# Designing a minibinder against SsrA-binding protein

How does a small protein grip a surface where oily side chains lie among charged groups and loop backbone? Covering the oily parts releases water favorably, but burying a polar group without a partner carries a cost. Bacterial SsrA-binding protein poses this problem to a 70-residue minibinder.

Target sequence: MPRPEGRVLVAQNKKARHDYHIGDRVEAGLVLLGTEVKSLRAGRASLTDGFATIDDGEVWLRGVNIPEYKFGTHSHGPTRNRKLLLHRREIAKLEKEVANSGRTLVPLSIYFSDGYAKVEIAVATGKKDWDKRQTIAERDANREAQRALASRNKRGR

Starting binder: MSDEEFRAELFSRVEGFIVSGGNLSEEDAKKLLSMADYYKEYIAKDLDPNDELYILIEQVERYYRYKYED

Folding the sequences together gives this model.
């Protein structure tokens, strides 16, 4: 039988949920070395210092620690930059969202989905920057805000 | 080239592909997939899902489908 069905959580980024206001999320494929896959299967990963950038139309996951086995064929470092697999339309959406000042991409979790390694990344605003934006928005938005459902972007599109 | 030498060469190329973020032309990626197919058909003794080279080959195949087929 092929790969197991369903999701198996490997790691969560608790620091990100504490430090940021989390906006839109997207699931990305994560292409890993064999030793890194073995480390994820053992539950070994740290997202704490992770972030993503978009360079030349590709999304790169940086600062995520996935230990490599010490005596594997080659060592490339546990925090090597890793290209994420996303559809072009998803990349374009993320580019648009992070073009605004004060927004960044952070990894929220790494998991296996139907046997494939995936990462959930989110558009995030630092809580200090978010507080500034809320203050400005409260001044500018003397009009009644739309209902929360109507003013939110829909998720999972 | 011996089966061991072929395996080592394929392993090295697939690792390089992954580390570079798939920075190969489509033509070169097709060559890599052809080597992977040859390995699976004629050299591999079993299909151990924990075998490191097998895992690496699946990563390349997944990347190629994402970038060049749809």
């Amino acid at each position: 039988m092929p790969r197991p069905e369903g999701r198996v959580l490997v790691a969560q980024n608790k620091k990100a949920r504490h430090d940021y206001h989390i906006g839109d999320r997207v699931e990305a494929g994560l292409v890993l070395l064999g030793t890194e896959v073995k480390s994820l299967r053992a539950g070994r990963a740290s997202l704490t210092d992770g972030f993503a950038t978009i360079d030349d139309g590709e999304v790169w996951l940086r600062g995520v620690n996935i230990p490599e086995y010490k005596f594997g064929t080659h060592s490339h470092g546990p925090t090597r930059n890793r290209k994420l697999l996303l559809h072009r339309r998803e990349i374009a959406k993320l580019e648009k969202e992070v073009a605004n000042s004060g927004r960044t991409l952070v990894p929220l979790s790494i998991y296996f989905s139907d046997g494939y390694a995936k990462v959930e990344i989110a558009v995030a605003t630092g809580k200090k920057d978010w507080d500034k934006r809320q203050t400005i928005a409260e001044r500018d938005a003397n009009r009644e805000a739309q209902r929360a459902l109507a003013s939110r972007n829909k998720r999972g599109r | 080239m011996s089966d061991e030498e072929f395996r080592a060469e394929l392993f090295s190329r697939v690792e390089g592909f992954i580390v570079s973020g798939g920075n190969l032309s489509e033509e070169d990626a097709k060559k890599l997939l052809s080597m992977a197919d040859y390995y699976k058909e004629y050299i591999a003794k079993d299909l151990d899902p924990n075998d490191e080279l097998y895992i690496l080959i699946e990563q390349v195949e997944r990347y190629y489908r994402y970038k060049y087929e749809d």

All structures and outcomes here are computed, with binding judged by how a prediction model scores the interface rather than by experiment. Each trial mutates the best design so far and is compared with it. Residues belong to the binder unless marked as the target's.

## Trial 1: Q59W and Y66F

Problem: What follows from Q59W and Y66F, both in helix 3?

Solution: The pair is inferior by the score and is dropped. Originally, Q59 hydrogen-bonds to the backbone of target L32, and Y66 rests against target L85, L86 and H87. The variant cannot be placed reliably. Tryptophan's bulk or the missing tyrosine hydroxyl could be responsible.

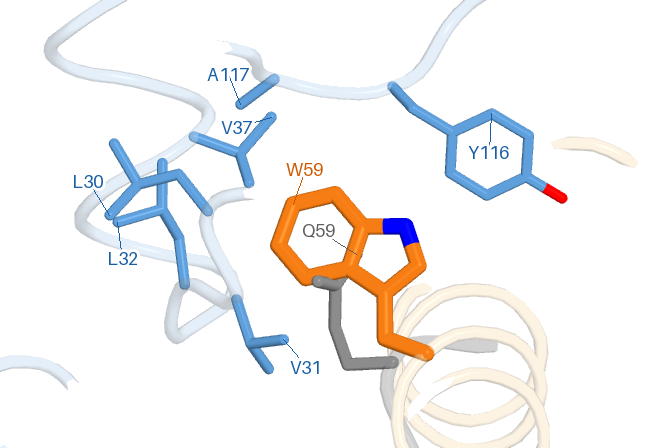
Q59W near target V31, L32 and V37, with the old side chain gray, the new one orange and target residues blue. These views use one predicted model apiece and draw its polar contacts as dashes; the text counts only contacts that most of the models share.

## Trial 2: E52D and R62M

Problem: How does helix 3 respond to E52D with R62M?

Solution: Predicted affinity increases greatly, and both mutations are kept. E52 lay against target G34, whereas D52 forms a salt bridge with target K38. M62 retains arginine's packing on target L85 and Y116, giving up a backbone hydrogen bond to target A117 but removing a positive charge near target K118. New hydrogen bonds join N23 to target E58 and R65 to target Y116. Better charge matching is a plausible cause, though neither mutation is tested alone.

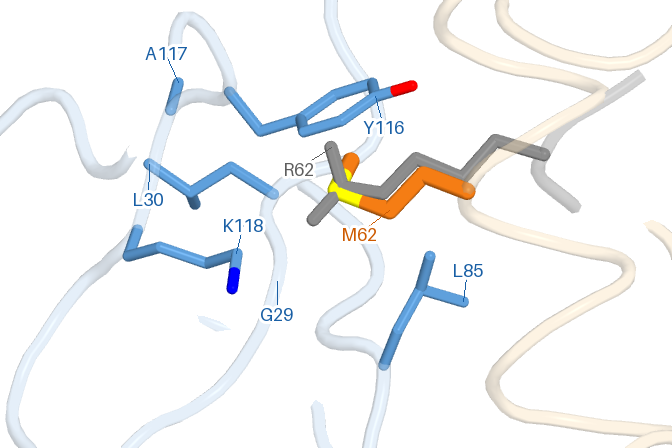
R62M beside target L85, Y116 and K118.

## Trial 3: Y66H

Problem: What does Y66H do near the end of helix 3?

Solution: It is predicted to destabilize the complex, so tyrosine stays. Histidine still meets target L85, L86 and H87 but loses tyrosine's contact with target G29, and N23 loses its bond to target E58. The smaller ring may cover too little in this pose.

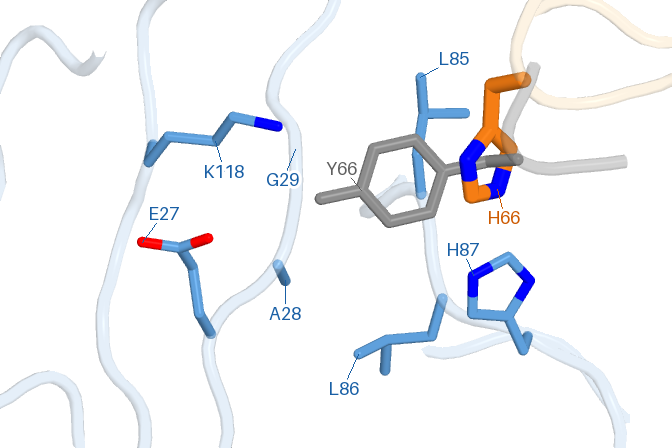
Y66H with target G29, L85, L86 and H87.

## Trial 4: Y63M

Problem: What happens when Y63M replaces a ring in helix 3 with a flexible chain?

Solution: The modelled interaction gets much weaker, and Y63 remains. Tyrosine packs on target L85, while methionine contacts target V31 instead. Hydrogen bonds vanish from N23 to target E58 and K83, and from the N50 backbone to target K38. The ring may help set the binder's overall position.

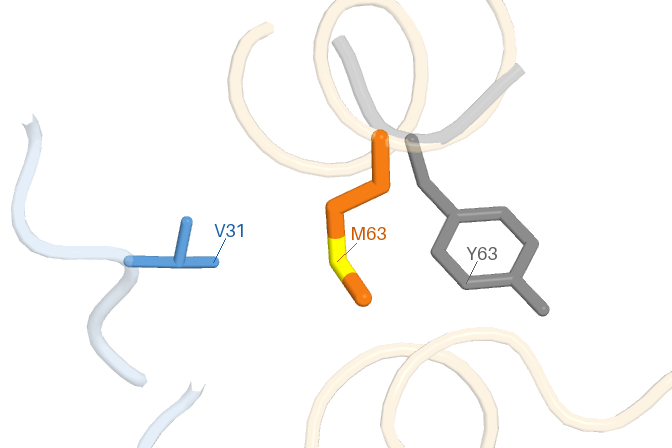
Y63M near target V31, with the old binder laid onto the new pose.

## Trial 5: L56F

Problem: How does L56F, in helix 3, fare?

Solution: It is far inferior by the score and is discarded. Both side chains touch target L33, but V19 now loses target L33 and H76, and N23 loses target E58. The rigid ring probably displaces helix 1 from their shared patch.

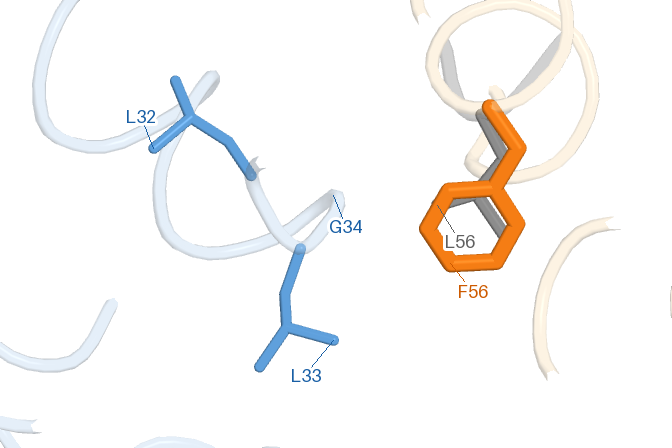
L56F beside target L32, L33 and G34.

## Trial 6: F11W, E15I and V19D

Problem: What comes of F11W, E15I and V19D in helix 1?

Solution: Predicted affinity decreases sharply, and none is retained. Beforehand, F11 has no consistent target contact, E15 grazes target L33, and V19 nestles against target L33 and H76. No dependable pose emerges afterward. Aspartate against a leucine is a reasonable suspect, but the mutations cannot be separated.

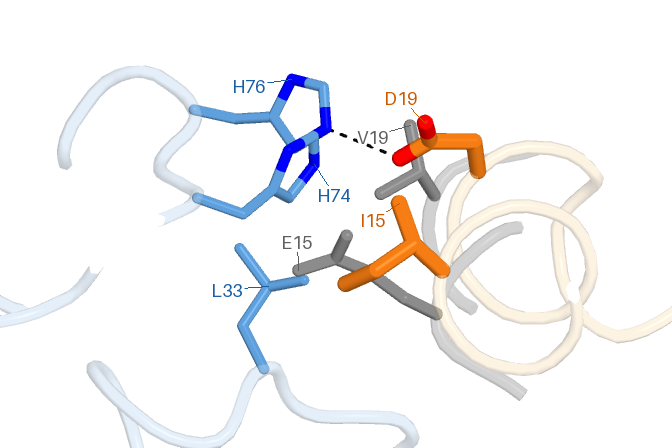
V19D and E15I near target L33, H74 and H76.

## Trial 7: L47F

Problem: What is the effect of the loop mutation L47F?

Solution: The modelled interaction gets weaker, so leucine stays. L47 has no lasting target contact, while F47 reaches target M1 and F17 gains target V31. However, V19 loses target H76 and N23 loses target E58. Touching a probably mobile chain end seems poor compensation.

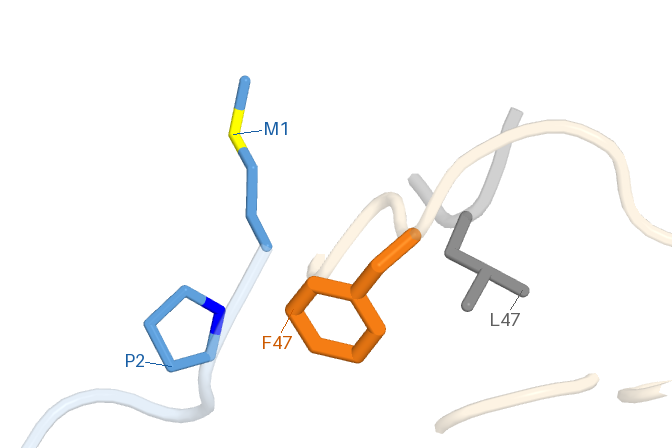
L47F near target M1 and P2.

## Trial 8: L56I

Problem: How does L56I, a swap between isomers, compare?

Solution: Predicted affinity is essentially unchanged, and leucine is retained. Isoleucine likewise packs on target L33, suggesting that a similarly sized aliphatic chain fits. F17 gains target V31 and Y66 hydrogen-bonds to target K118, without evident benefit.

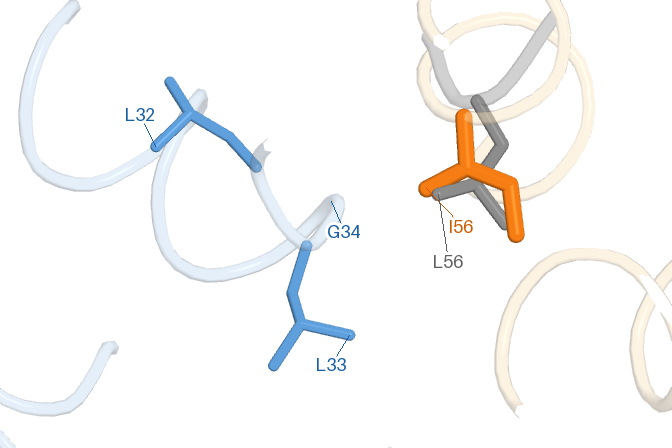
L56I beside target L32, L33 and G34.

## Trial 9: I55T

Problem: What results from I55T in helix 3?

Solution: It is predicted to destabilize the complex severely and is rejected. I55 sits against target G34, V37 and K38, and with threonine the model finds no convincing arrangement. A shorter, polar side chain likely covers this patch on the target's helix poorly.

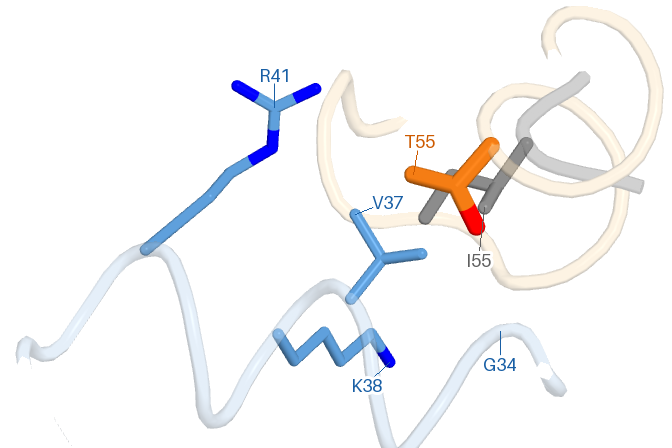
I55T with target G34, V37 and K38.

## Trial 10: E15L, V19D and L47D

Problem: How do E15L and V19D in helix 1 combine with L47D in the loop?

Solution: The set is far inferior by the score and is dropped. Of the original residues, V19 packs on target L33 and H76, E15 only brushes target L33, and L47 has no regular partner. The variant's placement is uncertain. V19D recurs from trial 6, which adds suspicion without isolating it.

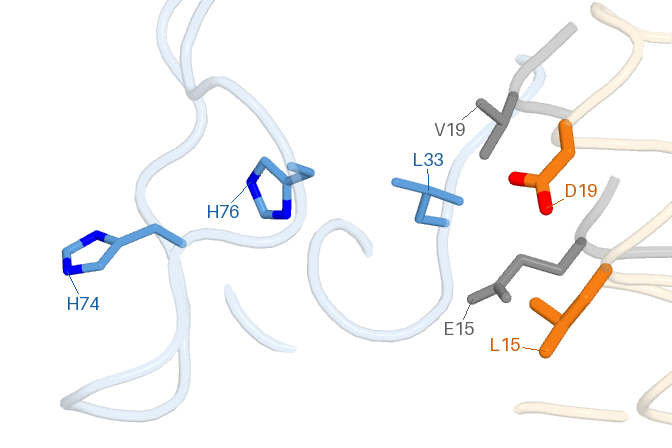
V19D and E15L near target L33, H74 and H76.

## Trial 11: L56M

Problem: What does the unbranched side chain of L56M do?

Solution: The modelled interaction gets stronger, and M56 is carried forward. Methionine keeps leucine's contact with target L33, while E15 gains a hydrogen bond to target H76 and D52 settles against target G34. Flexibility may let it fit where phenylalanine disrupts and isoleucine merely matches leucine.

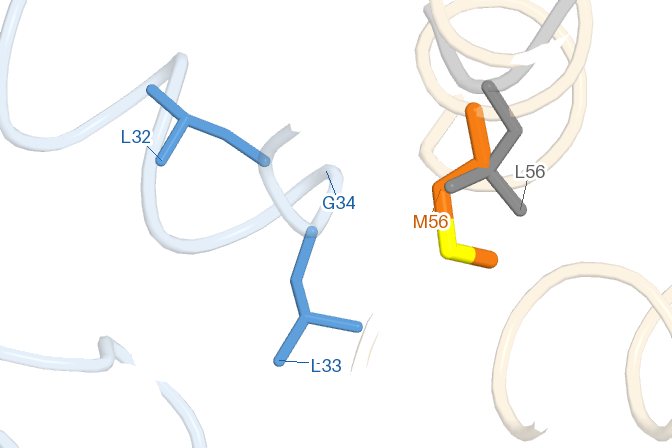
L56M beside target L32, L33 and G34.

## Trial 12: Y66H

Problem: How does Y66H fare in the design carrying M56?

Solution: It is predicted to stabilize the complex and is kept. Here tyrosine packs on target L85, L86 and H87 and hydrogen-bonds to their backbone. Histidine keeps the packing on both leucines and the bond to target L86. Y63 gains target V31, while N23 loses its bond to target K83. The contacts do not clearly explain the reversal from trial 3, but the parent sequences differ only at position 56, so context appears to matter.

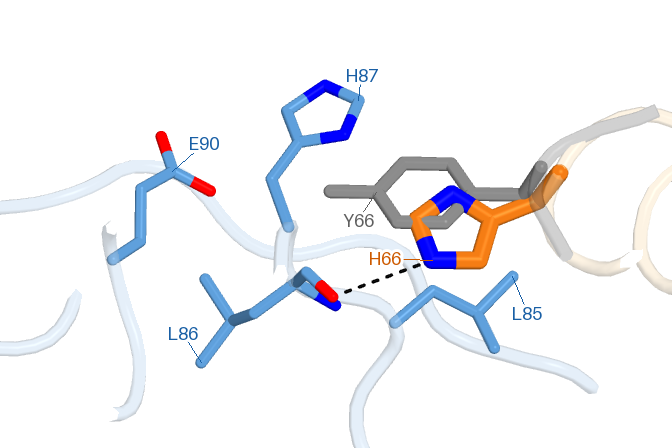
Y66H with target L85, L86 and H87.

## Trial 13: E15K, N50Q and D52W

Problem: What follows from E15K in helix 1, N50Q in the loop and D52W in helix 3?

Solution: Predicted affinity decreases steeply, and all are discarded. E15 had hydrogen-bonded to target H76, the N50 backbone to target K38, and D52 had paired with that lysine. The variant has no trustworthy pose. Losing acidic groups beside a basic surface may contribute, as may tryptophan's size.

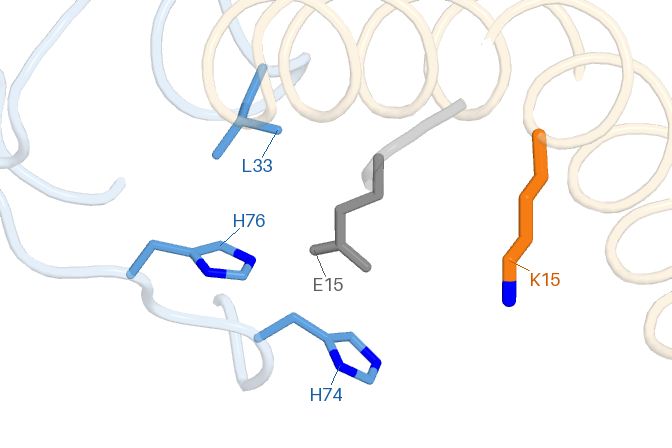
E15K near target L33, H74 and H76, with the variant laid onto the earlier design's pose.

## Trial 14: K45P, N50D and E58D

Problem: What do the loop mutations K45P and N50D do alongside E58D in helix 3?

Solution: The combination is superior by the score and is carried forward. D50 keeps asparagine's backbone bond to target K38 and adds a salt bridge with target R41, although P49 loses its backbone bond to that arginine. D58 preserves glutamate's salt bridge with target R3 and adds a hydrogen bond to target Y116. Neither K45 nor P45 steadily touches the target. The new polar pairings may explain the gain, but credit cannot be divided.

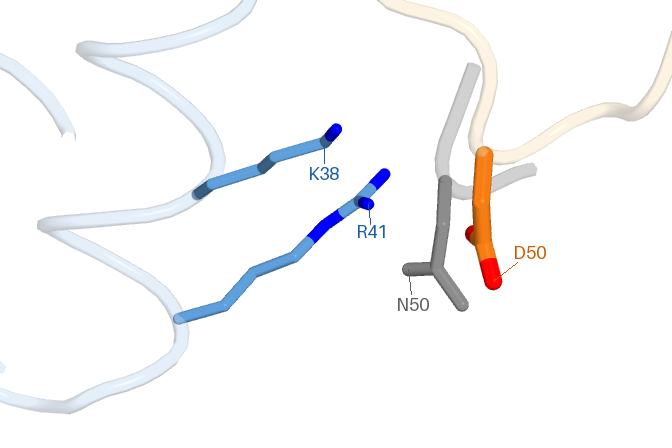
N50D with target K38 and R41.

## Trial 15: E15L, Q59Y and M62I

Problem: How does E15L in helix 1 fare with Q59Y and M62I in helix 3?

Solution: The modelled interaction gets far weaker, and the set is dropped. Beforehand, E15 hydrogen-bonds to target H76, Q59 bonds to the target L32 backbone and touches target V37, and M62 lies on target L85 and Y116. No reliable pose remains. As in trial 1, an aromatic residue replaces Q59, but again other mutations could be responsible.

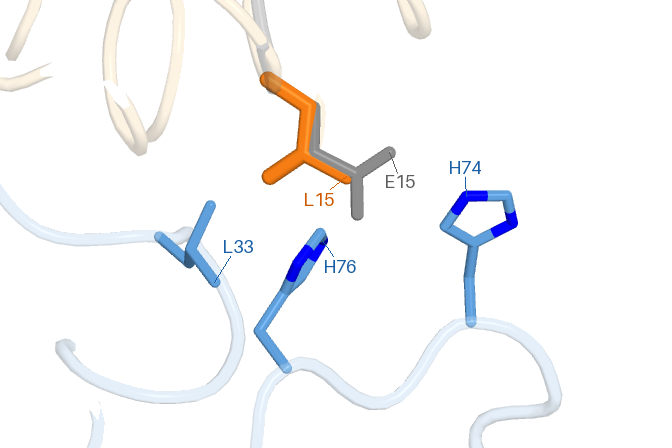
E15L near target L33, H74 and H76, with the variant laid onto the earlier design's pose.

## Trial 16: E15D

Problem: What happens when E15D shortens an acidic side chain in helix 1?

Solution: The designs are about level by the score, so E15 stays. Aspartate loses glutamate's contact with target L33 but still packs against and hydrogen-bonds to target H76, suggesting that either acid serves.

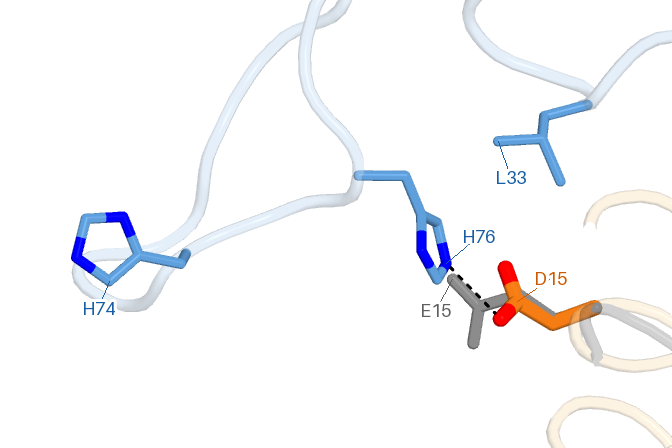
E15D near target L33, H74 and H76.

## The resulting design

The overall best comes from trial 14 and carries K45P, N50D, E52D, L56M, E58D, R62M and Y66H. Its interface is confidently predicted, and it is far superior to the start by the score.

Final binder: MSDEEFRAELFSRVEGFIVSGGNLSEEDAKKLLSMADYYKEYIAPDLDPDDDLYIMIDQVEMYYRHKYED

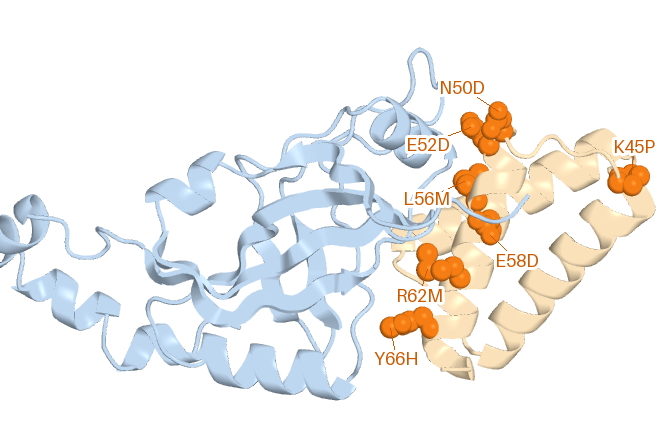
The final complex, with the target pale blue, the binder pale orange and side chains that differ from the start as orange spheres.

## What this target wants

The predictions favor a closely fitted nonpolar center. I18, V19 and M56 gather around target L33, I55 covers target G34 and V37, and M62 and Y63 meet target L85. Position 56 does best with flexible methionine, while the choice between histidine and tyrosine at 66 depends on context.

Around that center, the favored design matches charges: D50 with target R41, D52 with target K38, D58 with target R3, and K67 with target E58. An acid at 15 hydrogen-bonds to target H76, and Q59 satisfies the target L32 backbone.

The predictions argue against threonine at 55, methionine at 63 and phenylalanine at 47 or 56. Aspartate at 19, aromatics at 59 and a positive charge at 62 also look unfavorable, though that evidence comes only from combined mutations.